# Minibinder design against an Aspergillus terreus DRBM domain-containing protein

The target is a DRBM domain-containing protein from Aspergillus terreus.

Target sequence: MSAPSSSLSDYWQRELQAHCQKIGLPAPVFHIISDRRGGRTAWSSFVELKVANVSSPYWFDGEYTNNAKEAAAEAALKWLQNPSMTPTFYTGPGAPPTNNMYARNLRR

Starting binder sequence: NPLRYEVRVRMSRRRRRPPSLYRVMRLVIRVARESGLGPANAEVSRDREDNSFVVRYRPAPGESARAVRAFLRRVRRELLALQ

Here is the predicted structure of the unmutated complex.
């Protein structure tokens, strides 16, 4: 009812997979992470590509793991199609950002 | 919720910094692959209330409970070695 084709639950994941196949990269692999503090749990994802790990730009308040995977896939595909962009990468040593990040970047 | 295995690994208070969630997830992914398990079926949670990491694994059809438990024992061992 409220689901146009661009809102399919795994649209970006499928588009990323197709693009990787087209350009000769291995299939993307999604990983789920969470961070629990102060009685709240935030959820996110990153996608493992051969060339980089690309994170969801968001932490979700609740176990919205498919939404986290979709956000990671969208960021990865947009970066692969325009490598001059500088998306948020989950390639550094640190944990996801502070409590402030939960408040500003949560999606529902 | 499907059958899910987990291990909780409490980090030492003697260390000033536990390993990052990223480093732990990289370790978990590597061990899963070396164990013949699907790394996408693992997830890692940082639990700051007891200074721990929780590693959860949901077996795919055909993956044995023995293999998953061995994987989690190895993850625990290697994660403790990181501190």

Every structure and binding effect described here is a computational prediction, and none comes from experiment.

## Tyr22Ile

If you make Tyr22Ile in the starting binder, predicted binding to the target goes down. Tyr22, in the binder's first helix, forms a hydrogen bond with target Asn53. Isoleucine cannot make that bond and instead rests against target Phe46 and Thr91, which apparently does not make up for losing the tyrosine. The starting binder remains the current lead.

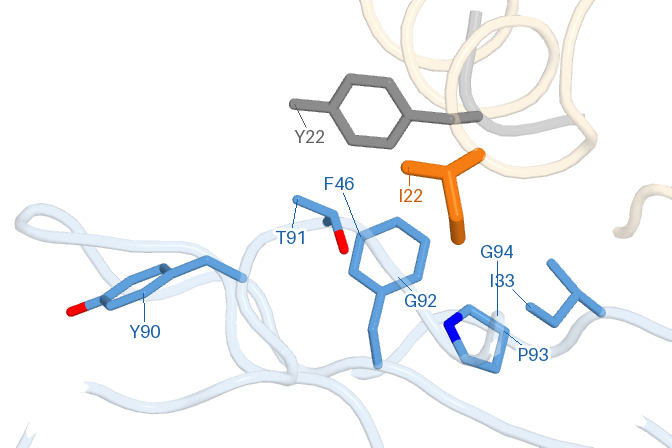
Tyr22Ile near target Phe46 and Tyr90 to Gly94, with the old side chain in gray, the new one in orange and target residues in blue. These views use one predicted model apiece and draw its polar contacts as dashes; only those that persist from model to model count as bonds in the text.

## Glu49Leu

Glu49Leu, when placed in the current lead, shifts predicted binding sharply for the worse. Glu49 lies in the loop after the binder's second strand, where it forms a salt bridge with target Arg36 and a hydrogen bond to the backbone of target Gly39. The leucine design has no reliable bound position, so its contacts cannot be read. A branched hydrocarbon may be a poor fit for these polar surroundings.

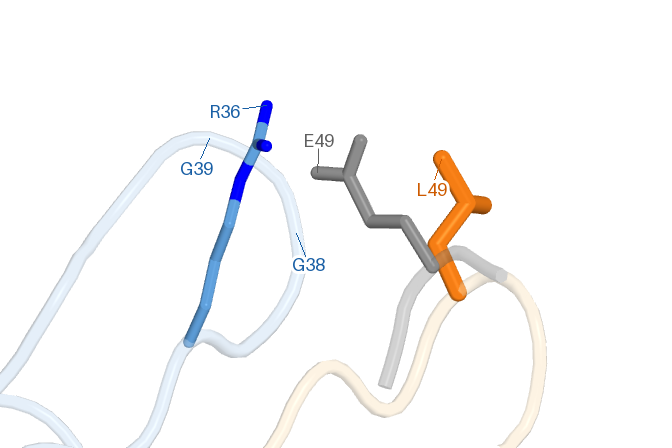
Glu49Leu with target Arg36, Gly38 and Gly39.

## Ser45Gly

Ser45Gly seems to enhance predicted affinity. Ser45, in the binder's second strand, has a hydrogen bond to target Ser34, whereas glycine only grazes that residue. Because the neighboring binder residues Val44 and Arg46 pair with the target backbone, removing the side chain may let the strands settle together more comfortably. This design becomes the current lead.

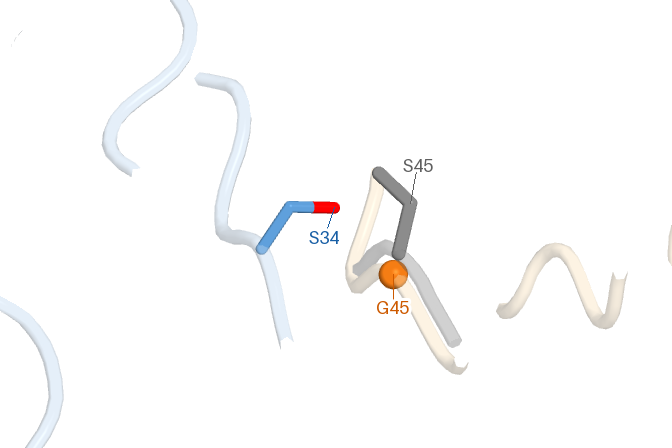
Ser45Gly beside target Ser34.

## Met25Ser

The likely effect of Met25Ser is that binding gets stronger. Met25, in the first helix, lies against target His31 and Phe46. Serine keeps both contacts and adds a hydrogen bond to His31, suggesting that a small polar group suits this site.

Elsewhere, the salt bridge to target Glu48 passes from binder Arg33 to Arg26. Binder Tyr22 trades packing on target Thr91 for Asn53, and binder Glu43 gains contact with target Trp43. The benefit may therefore be spread across the interface. Ser25 joins Gly45 in the current lead.

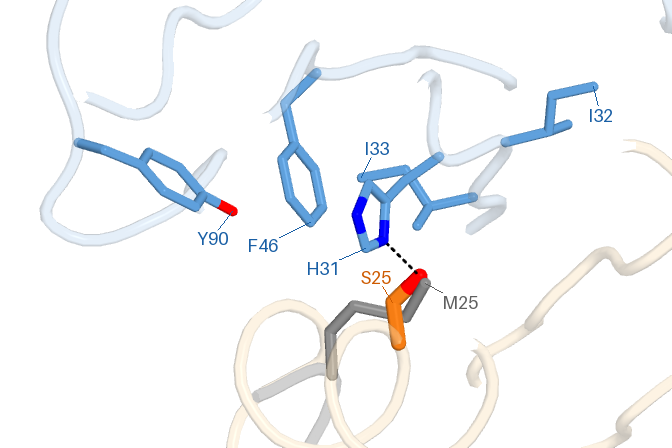
Met25Ser with target His31, Ile32, Ile33, Phe46 and Tyr90.

## Glu49Gln

Our model estimates that Glu49Gln greatly diminishes binding. In the current lead, binder Glu49 accepts hydrogen bonds from the backbone of target Gly38 and Gly39. Glutamine loses them and only brushes target Arg36 and Gly38. New contacts from binder Tyr22 to target Ala95 and from binder Ile29 to target Val29 do not compensate. A side chain this long may need a negative charge to sit well against this target loop.

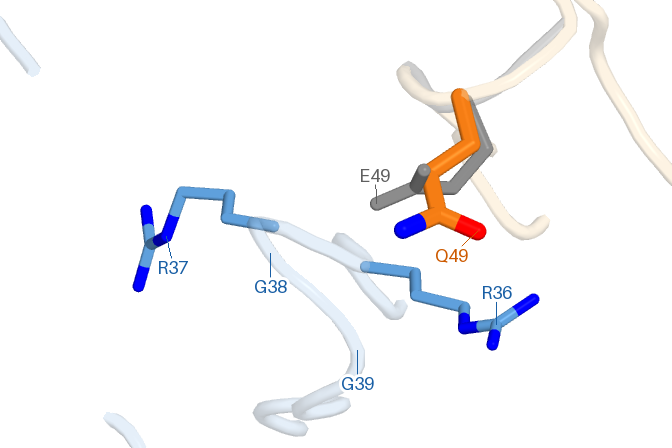
Glu49Gln beside the target stretch from Arg36 to Gly39.

## Ala42Gly

If you make Ala42Gly in this binder, binding is predicted to fall steeply. Both residues make only marginal contact with target Ile32, and binder Tyr22 gains a contact with target Ala95, so the contacts do not explain the drop. One possibility is that glycine makes this part of the second strand too flexible. Ala42 stays.

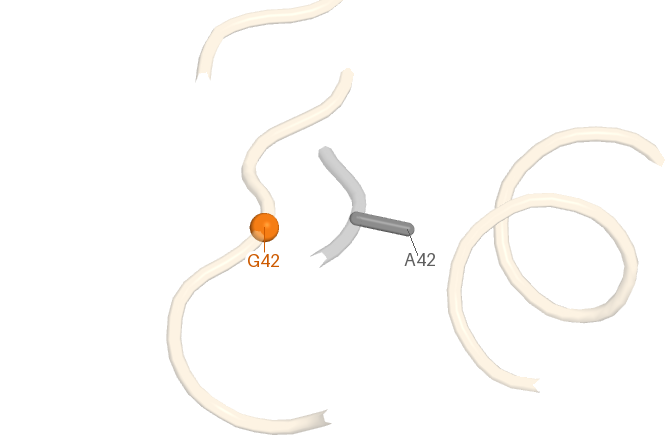
Ala42Gly, with no target residue near enough to be drawn.

## Glu43Leu

Glu43Leu, when placed in the current lead, shifts modelled binding very unfavorably. Glu43, in the second strand, packs against target Ile32 and Trp43, although it lies near the like charge of target Glu63. Leucine removes that charge but finds no lasting contact, and the binder moves on the target. Binder Tyr22 loses its hydrogen bond and packing with target Asn53, and binder Arg46 no longer packs against target Asp35. Glutamate may help hold the strand in position despite the possible repulsion.

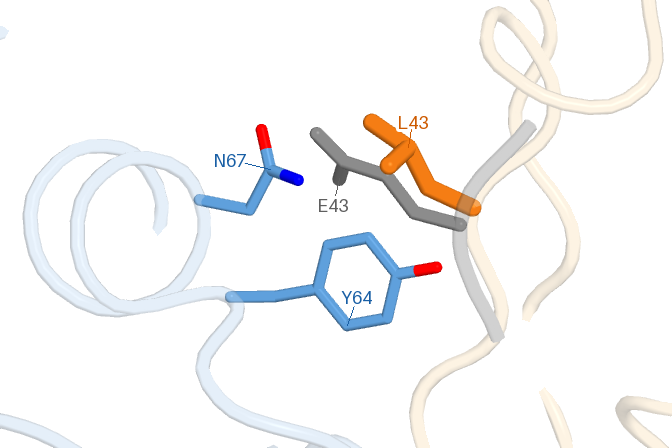
Glu43Leu with target Tyr64 and Asn67, the old binder superimposed on the new pose.

## Asp47Ser

Asp47Ser seems to diminish predicted affinity severely. Asp47, late in the second strand, lies against target Arg36, and with serine the binder has no dependable placement. An acid is a natural partner for arginine, so the lost charge is a plausible cause. Asp47 is kept.

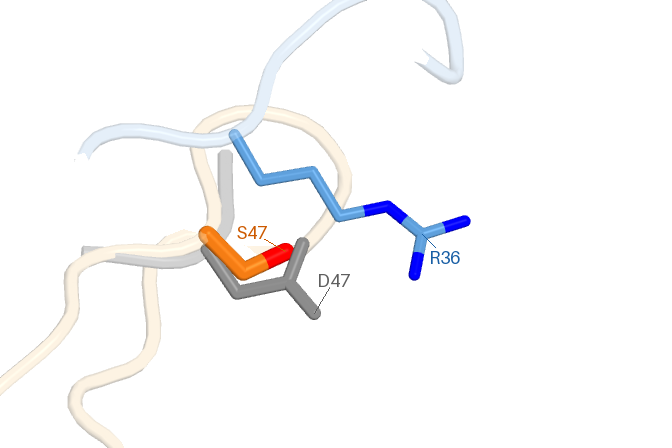
Asp47Ser next to target Arg36, the variant superimposed on the earlier design's pose.

## Ser25Lys

The likely effect of Ser25Lys is that binding gets much weaker. Binder Ser25 fits against target His31 and Phe46 and forms a hydrogen bond with the histidine. The lysine design yields no trustworthy complex. Methionine is accommodated here, though less well than serine, so the trouble may be a positive charge buried against these rings as well as added length.

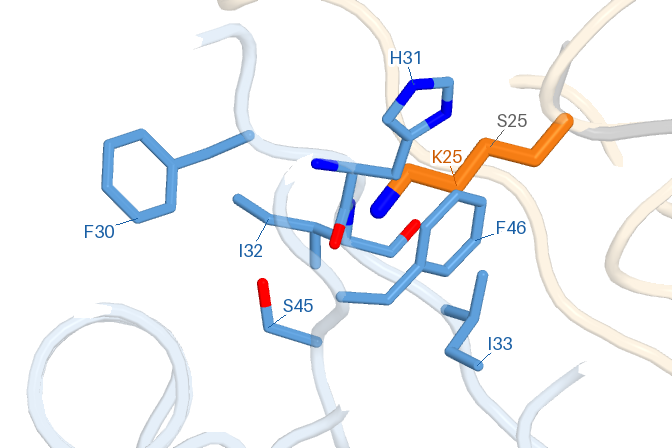
Ser25Lys near target Phe30 to Ile33 and Phe46, the variant superimposed on the earlier design's pose.

## Arg26Leu

Our model estimates that Arg26Leu boosts binding. Arg26, in the first helix, packs against target His31 and Phe46 and forms a salt bridge with target Glu48. Leucine gives up all of this and only skims target Asn53.

The gain appears to come from rearrangement nearby. Binder Leu21 forms a backbone hydrogen bond to target Tyr90, and binder Ser25 also bonds to Tyr90. Binder Tyr22 leaves target Phe46 and Asn53 and picks up Thr91. Removing the arginine may free the helix to engage the target's Tyr90 loop. The current lead now carries Ser25, Leu26 and Gly45.

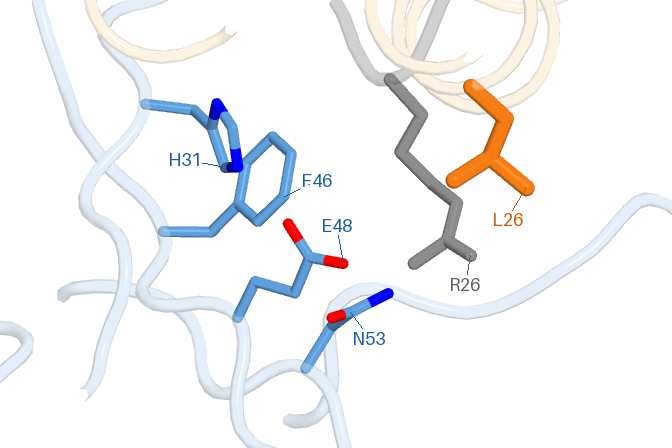
Arg26Leu with target His31, Phe46, Glu48 and Asn53.

## Glu43Trp

If you make Glu43Trp in this binder, computed binding goes down. Binder Glu43 touches target Ile32 and remains close to target Glu63. Tryptophan removes the like charge and spreads across target Ile32, Ser34 and Trp43, so the contacts alone do not account for the loss. As with leucine, a hydrophobic replacement may suit the strand less well than the flexible, polar glutamate.

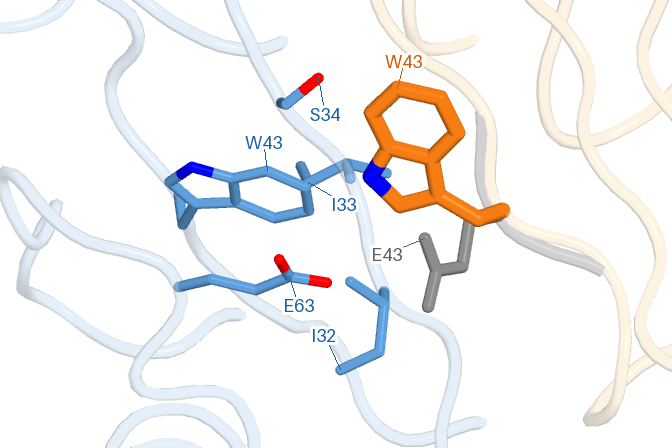
Glu43Trp with target Ile32, Ile33, Ser34, Trp43 and Glu63.

## Glu43Leu with Leu26 present

Glu43Leu, when placed in the lead that now contains Leu26, again causes a large unfavorable shift in predicted binding. Binder Glu43 packs against target Ile32, whereas the leucine design cannot be placed on the target with confidence. Seeing the loss in both backgrounds strengthens the case for keeping Glu43.

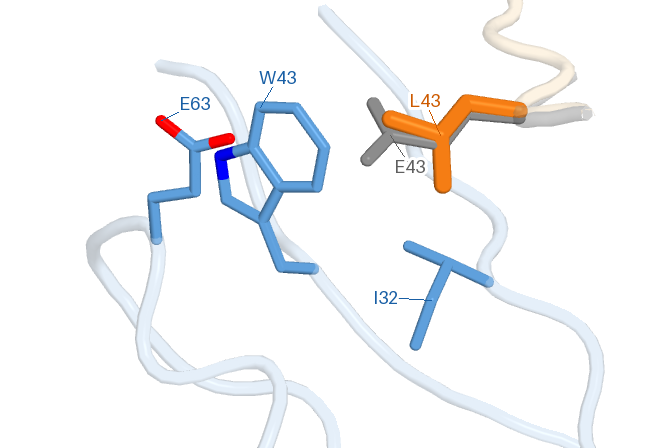
Glu43Leu with target Ile32, Trp43 and Glu63, the variant superimposed on the earlier design's pose.

## Arg33Asp

Arg33Asp seems to diminish modelled affinity. In the current lead, Arg33 of the first helix once more supplies the salt bridge to target Glu48. Aspartate is shorter, carries the same charge as Glu48 and makes no persistent target contact. Binder Ser25 also loses its packing against target Tyr90. The salt bridge probably helps anchor the helix, and Arg33 stays.

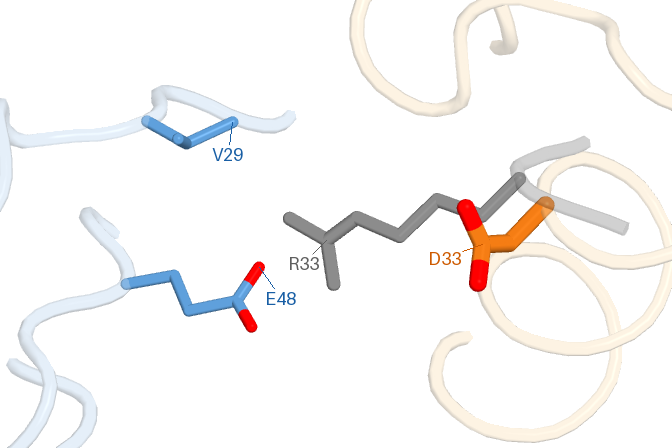
Arg33Asp with target Val29 and Glu48.

## Ala42Phe

The likely effect of Ala42Phe is that binding gets neither stronger nor weaker. Binder Ala42 only grazes target Ile32, while phenylalanine reaches target His31 without a clear benefit. Taken with the glycine design, this suggests that the strand needs a side chain here but is permissive about its size. The current lead keeps alanine.

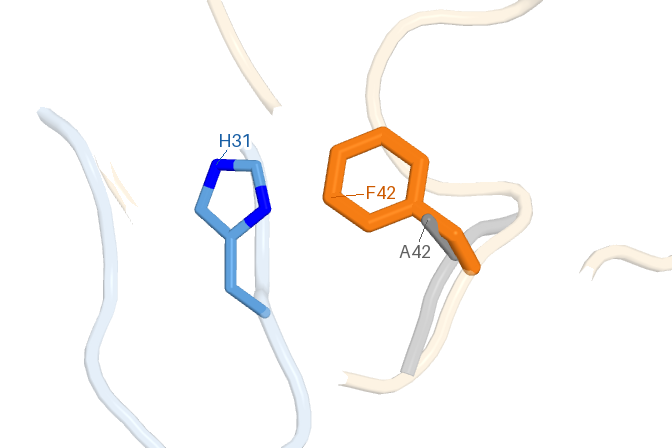
Ala42Phe beside target His31.

## Glu49Gly

Our model estimates that Glu49Gly leaves binding essentially unchanged. Binder Glu49 packs against target Arg36 and bonds to the backbone of target Gly38 and Gly39, while glycine retains only a faint contact with Arg36. Those interactions are thus dispensable in this lead.

Glycine may let the loop adjust, whereas leucine and glutamine add bulk without a matching charge. Those two are tested in earlier leads, however, so the comparison is imperfect. Glu49 is retained.

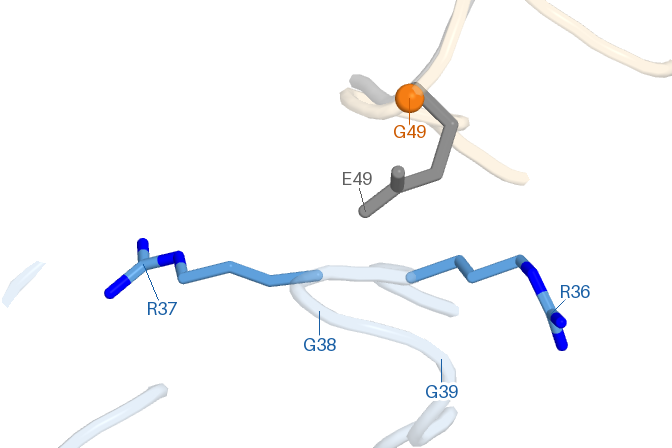
Glu49Gly with target Arg36, Arg37, Gly38 and Gly39.

## Gly45Ala

If you make Gly45Ala in this binder, predicted binding drops sharply. Binder Gly45 lightly touches target Ser34. Alanine has no stable target contact, and the binder adopts a different placement. Glycine outperforms both serine and alanine here, which suggests that even a methyl group disturbs the close fit of the strands.

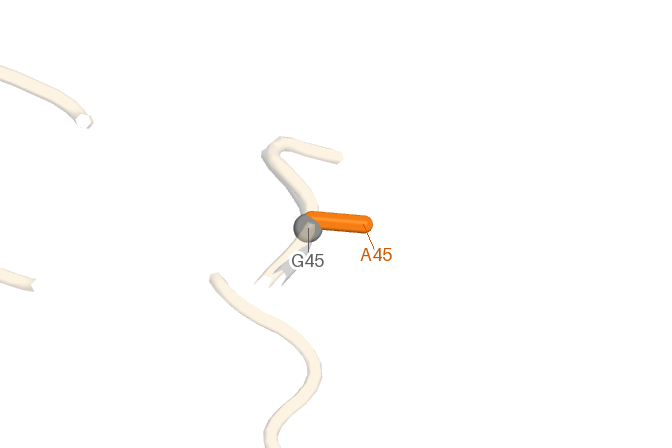
Gly45Ala, the old binder superimposed on the new pose, with no target residue near enough to be drawn.

## Arg48Trp

Arg48Trp, when placed in the current lead, leaves predicted binding about where it was. Binder Arg48, in the loop after the second strand, forms a salt bridge with target Asp35 but also lies against the like-charged target Arg37. Tryptophan forms a hydrogen bond with Asp35, still packs against Arg37 and preserves the backbone bond to target Arg36. Binder Tyr22 loses its backbone bond to target Tyr90. Relief of the repulsion may offset the losses, and the mutation is not carried forward.

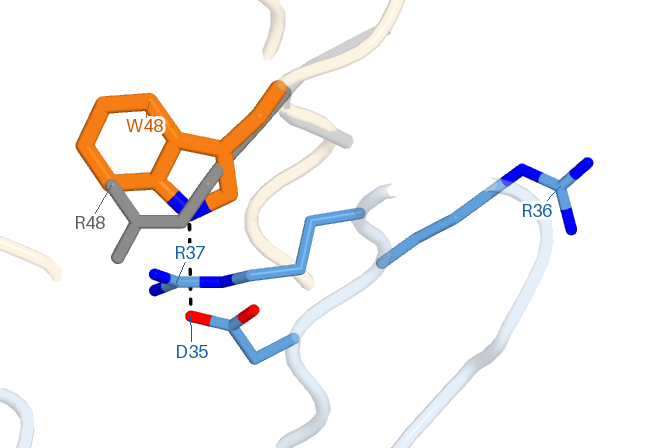
Arg48Trp with target Asp35, Arg36 and Arg37.

## Arg33His

Arg33His seems to reduce computed affinity. Histidine is shorter than arginine and mostly neutral, and it replaces the salt bridge to target Glu48 with no consistent contact. Since both histidine and aspartate fall short, this binder position probably needs reach and positive charge.

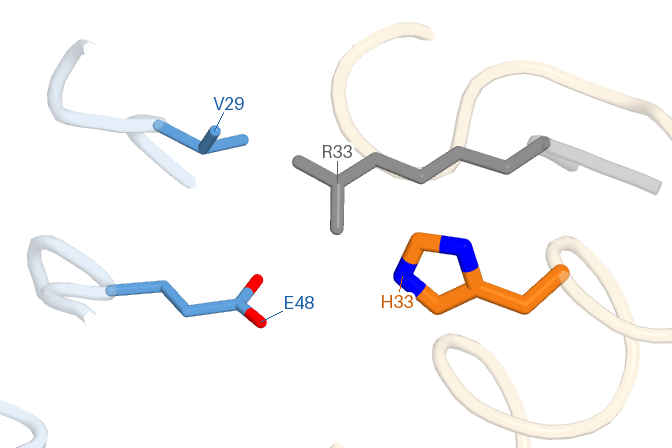
Arg33His with target Val29 and Glu48.

## Tyr22Glu

The likely effect of Tyr22Glu is that binding stays about the same. Binder Tyr22 now lies along target Tyr90, Thr91, Gly92 and Pro93 and has a backbone hydrogen bond to Tyr90. Glutamate keeps only the packing against Tyr90, and binder Leu21 also loses its backbone bond to that residue.

The contacts do not explain this tolerance, but the ring is evidently not essential in this lead. The earlier loss with isoleucine may reflect its poorer fit in a helix or the different contacts of the starting binder. Tyr22 stays.

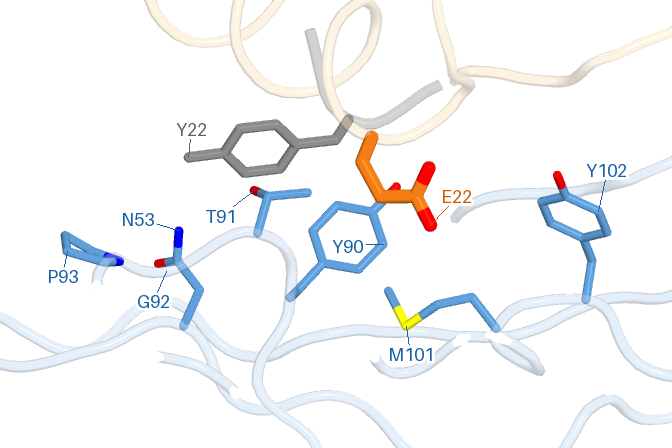
Tyr22Glu with target Asn53, Tyr90 to Pro93, Met101 and Tyr102.

## Final design

The best design combines Met25Ser, Arg26Leu and Ser45Gly. Its predicted binding is far better than that of the starting binder, and its interface is modelled with confidence.

Final binder sequence: NPLRYEVRVRMSRRRRRPPSLYRVSLLVIRVARESGLGPANAEVGRDREDNSFVVRYRPAPGESARAVRAFLRRVRRELLALQ

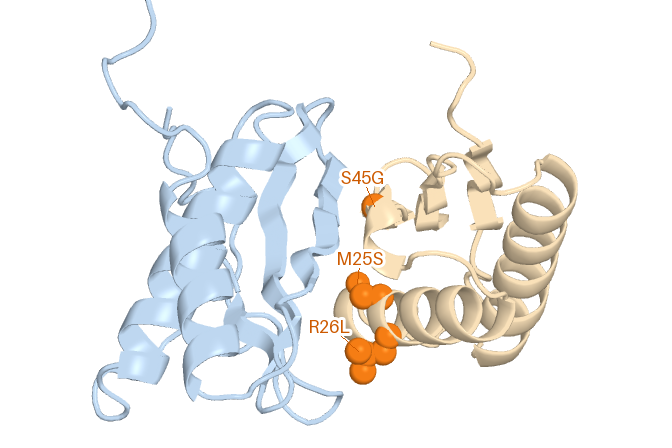
The whole final complex, with the target in pale blue, the binder in pale orange and side chains that differ from the start as orange spheres.

## What this target wants from a binder

The predictions favor a binder strand whose Val44, Arg46 and following Arg48 pair with the backbone of target Ile32, Ser34 and Arg36. Along that strand, they favor glycine at 45, glutamate at 43 against target Ile32, and aspartate at 47 for a salt bridge with target Arg36. Binder position 42 accepts alanine or phenylalanine, 48 accepts arginine or tryptophan, and 49 accepts glutamate or glycine.

In the binder helix, the predictions favor a small polar serine at 25 against target Phe46 and Tyr90, leucine over arginine at 26, and arginine at 33 to reach target Glu48. Binder Leu21 and Ile29, neither of which is varied, provide hydrophobic packing on target Ile33 and on His31 and Phe46, respectively. Binder Tyr22 covers the Tyr90 loop, though glutamate does about as well.

The binder substitutions they disfavor are isoleucine at 22, lysine at 25, aspartate or histidine at 33, glycine at 42, leucine or tryptophan at 43, alanine or serine at 45, serine at 47, and leucine or glutamine at 49. Each favorable mutation shortens a side chain, so making room appears to matter more here than adding bulk.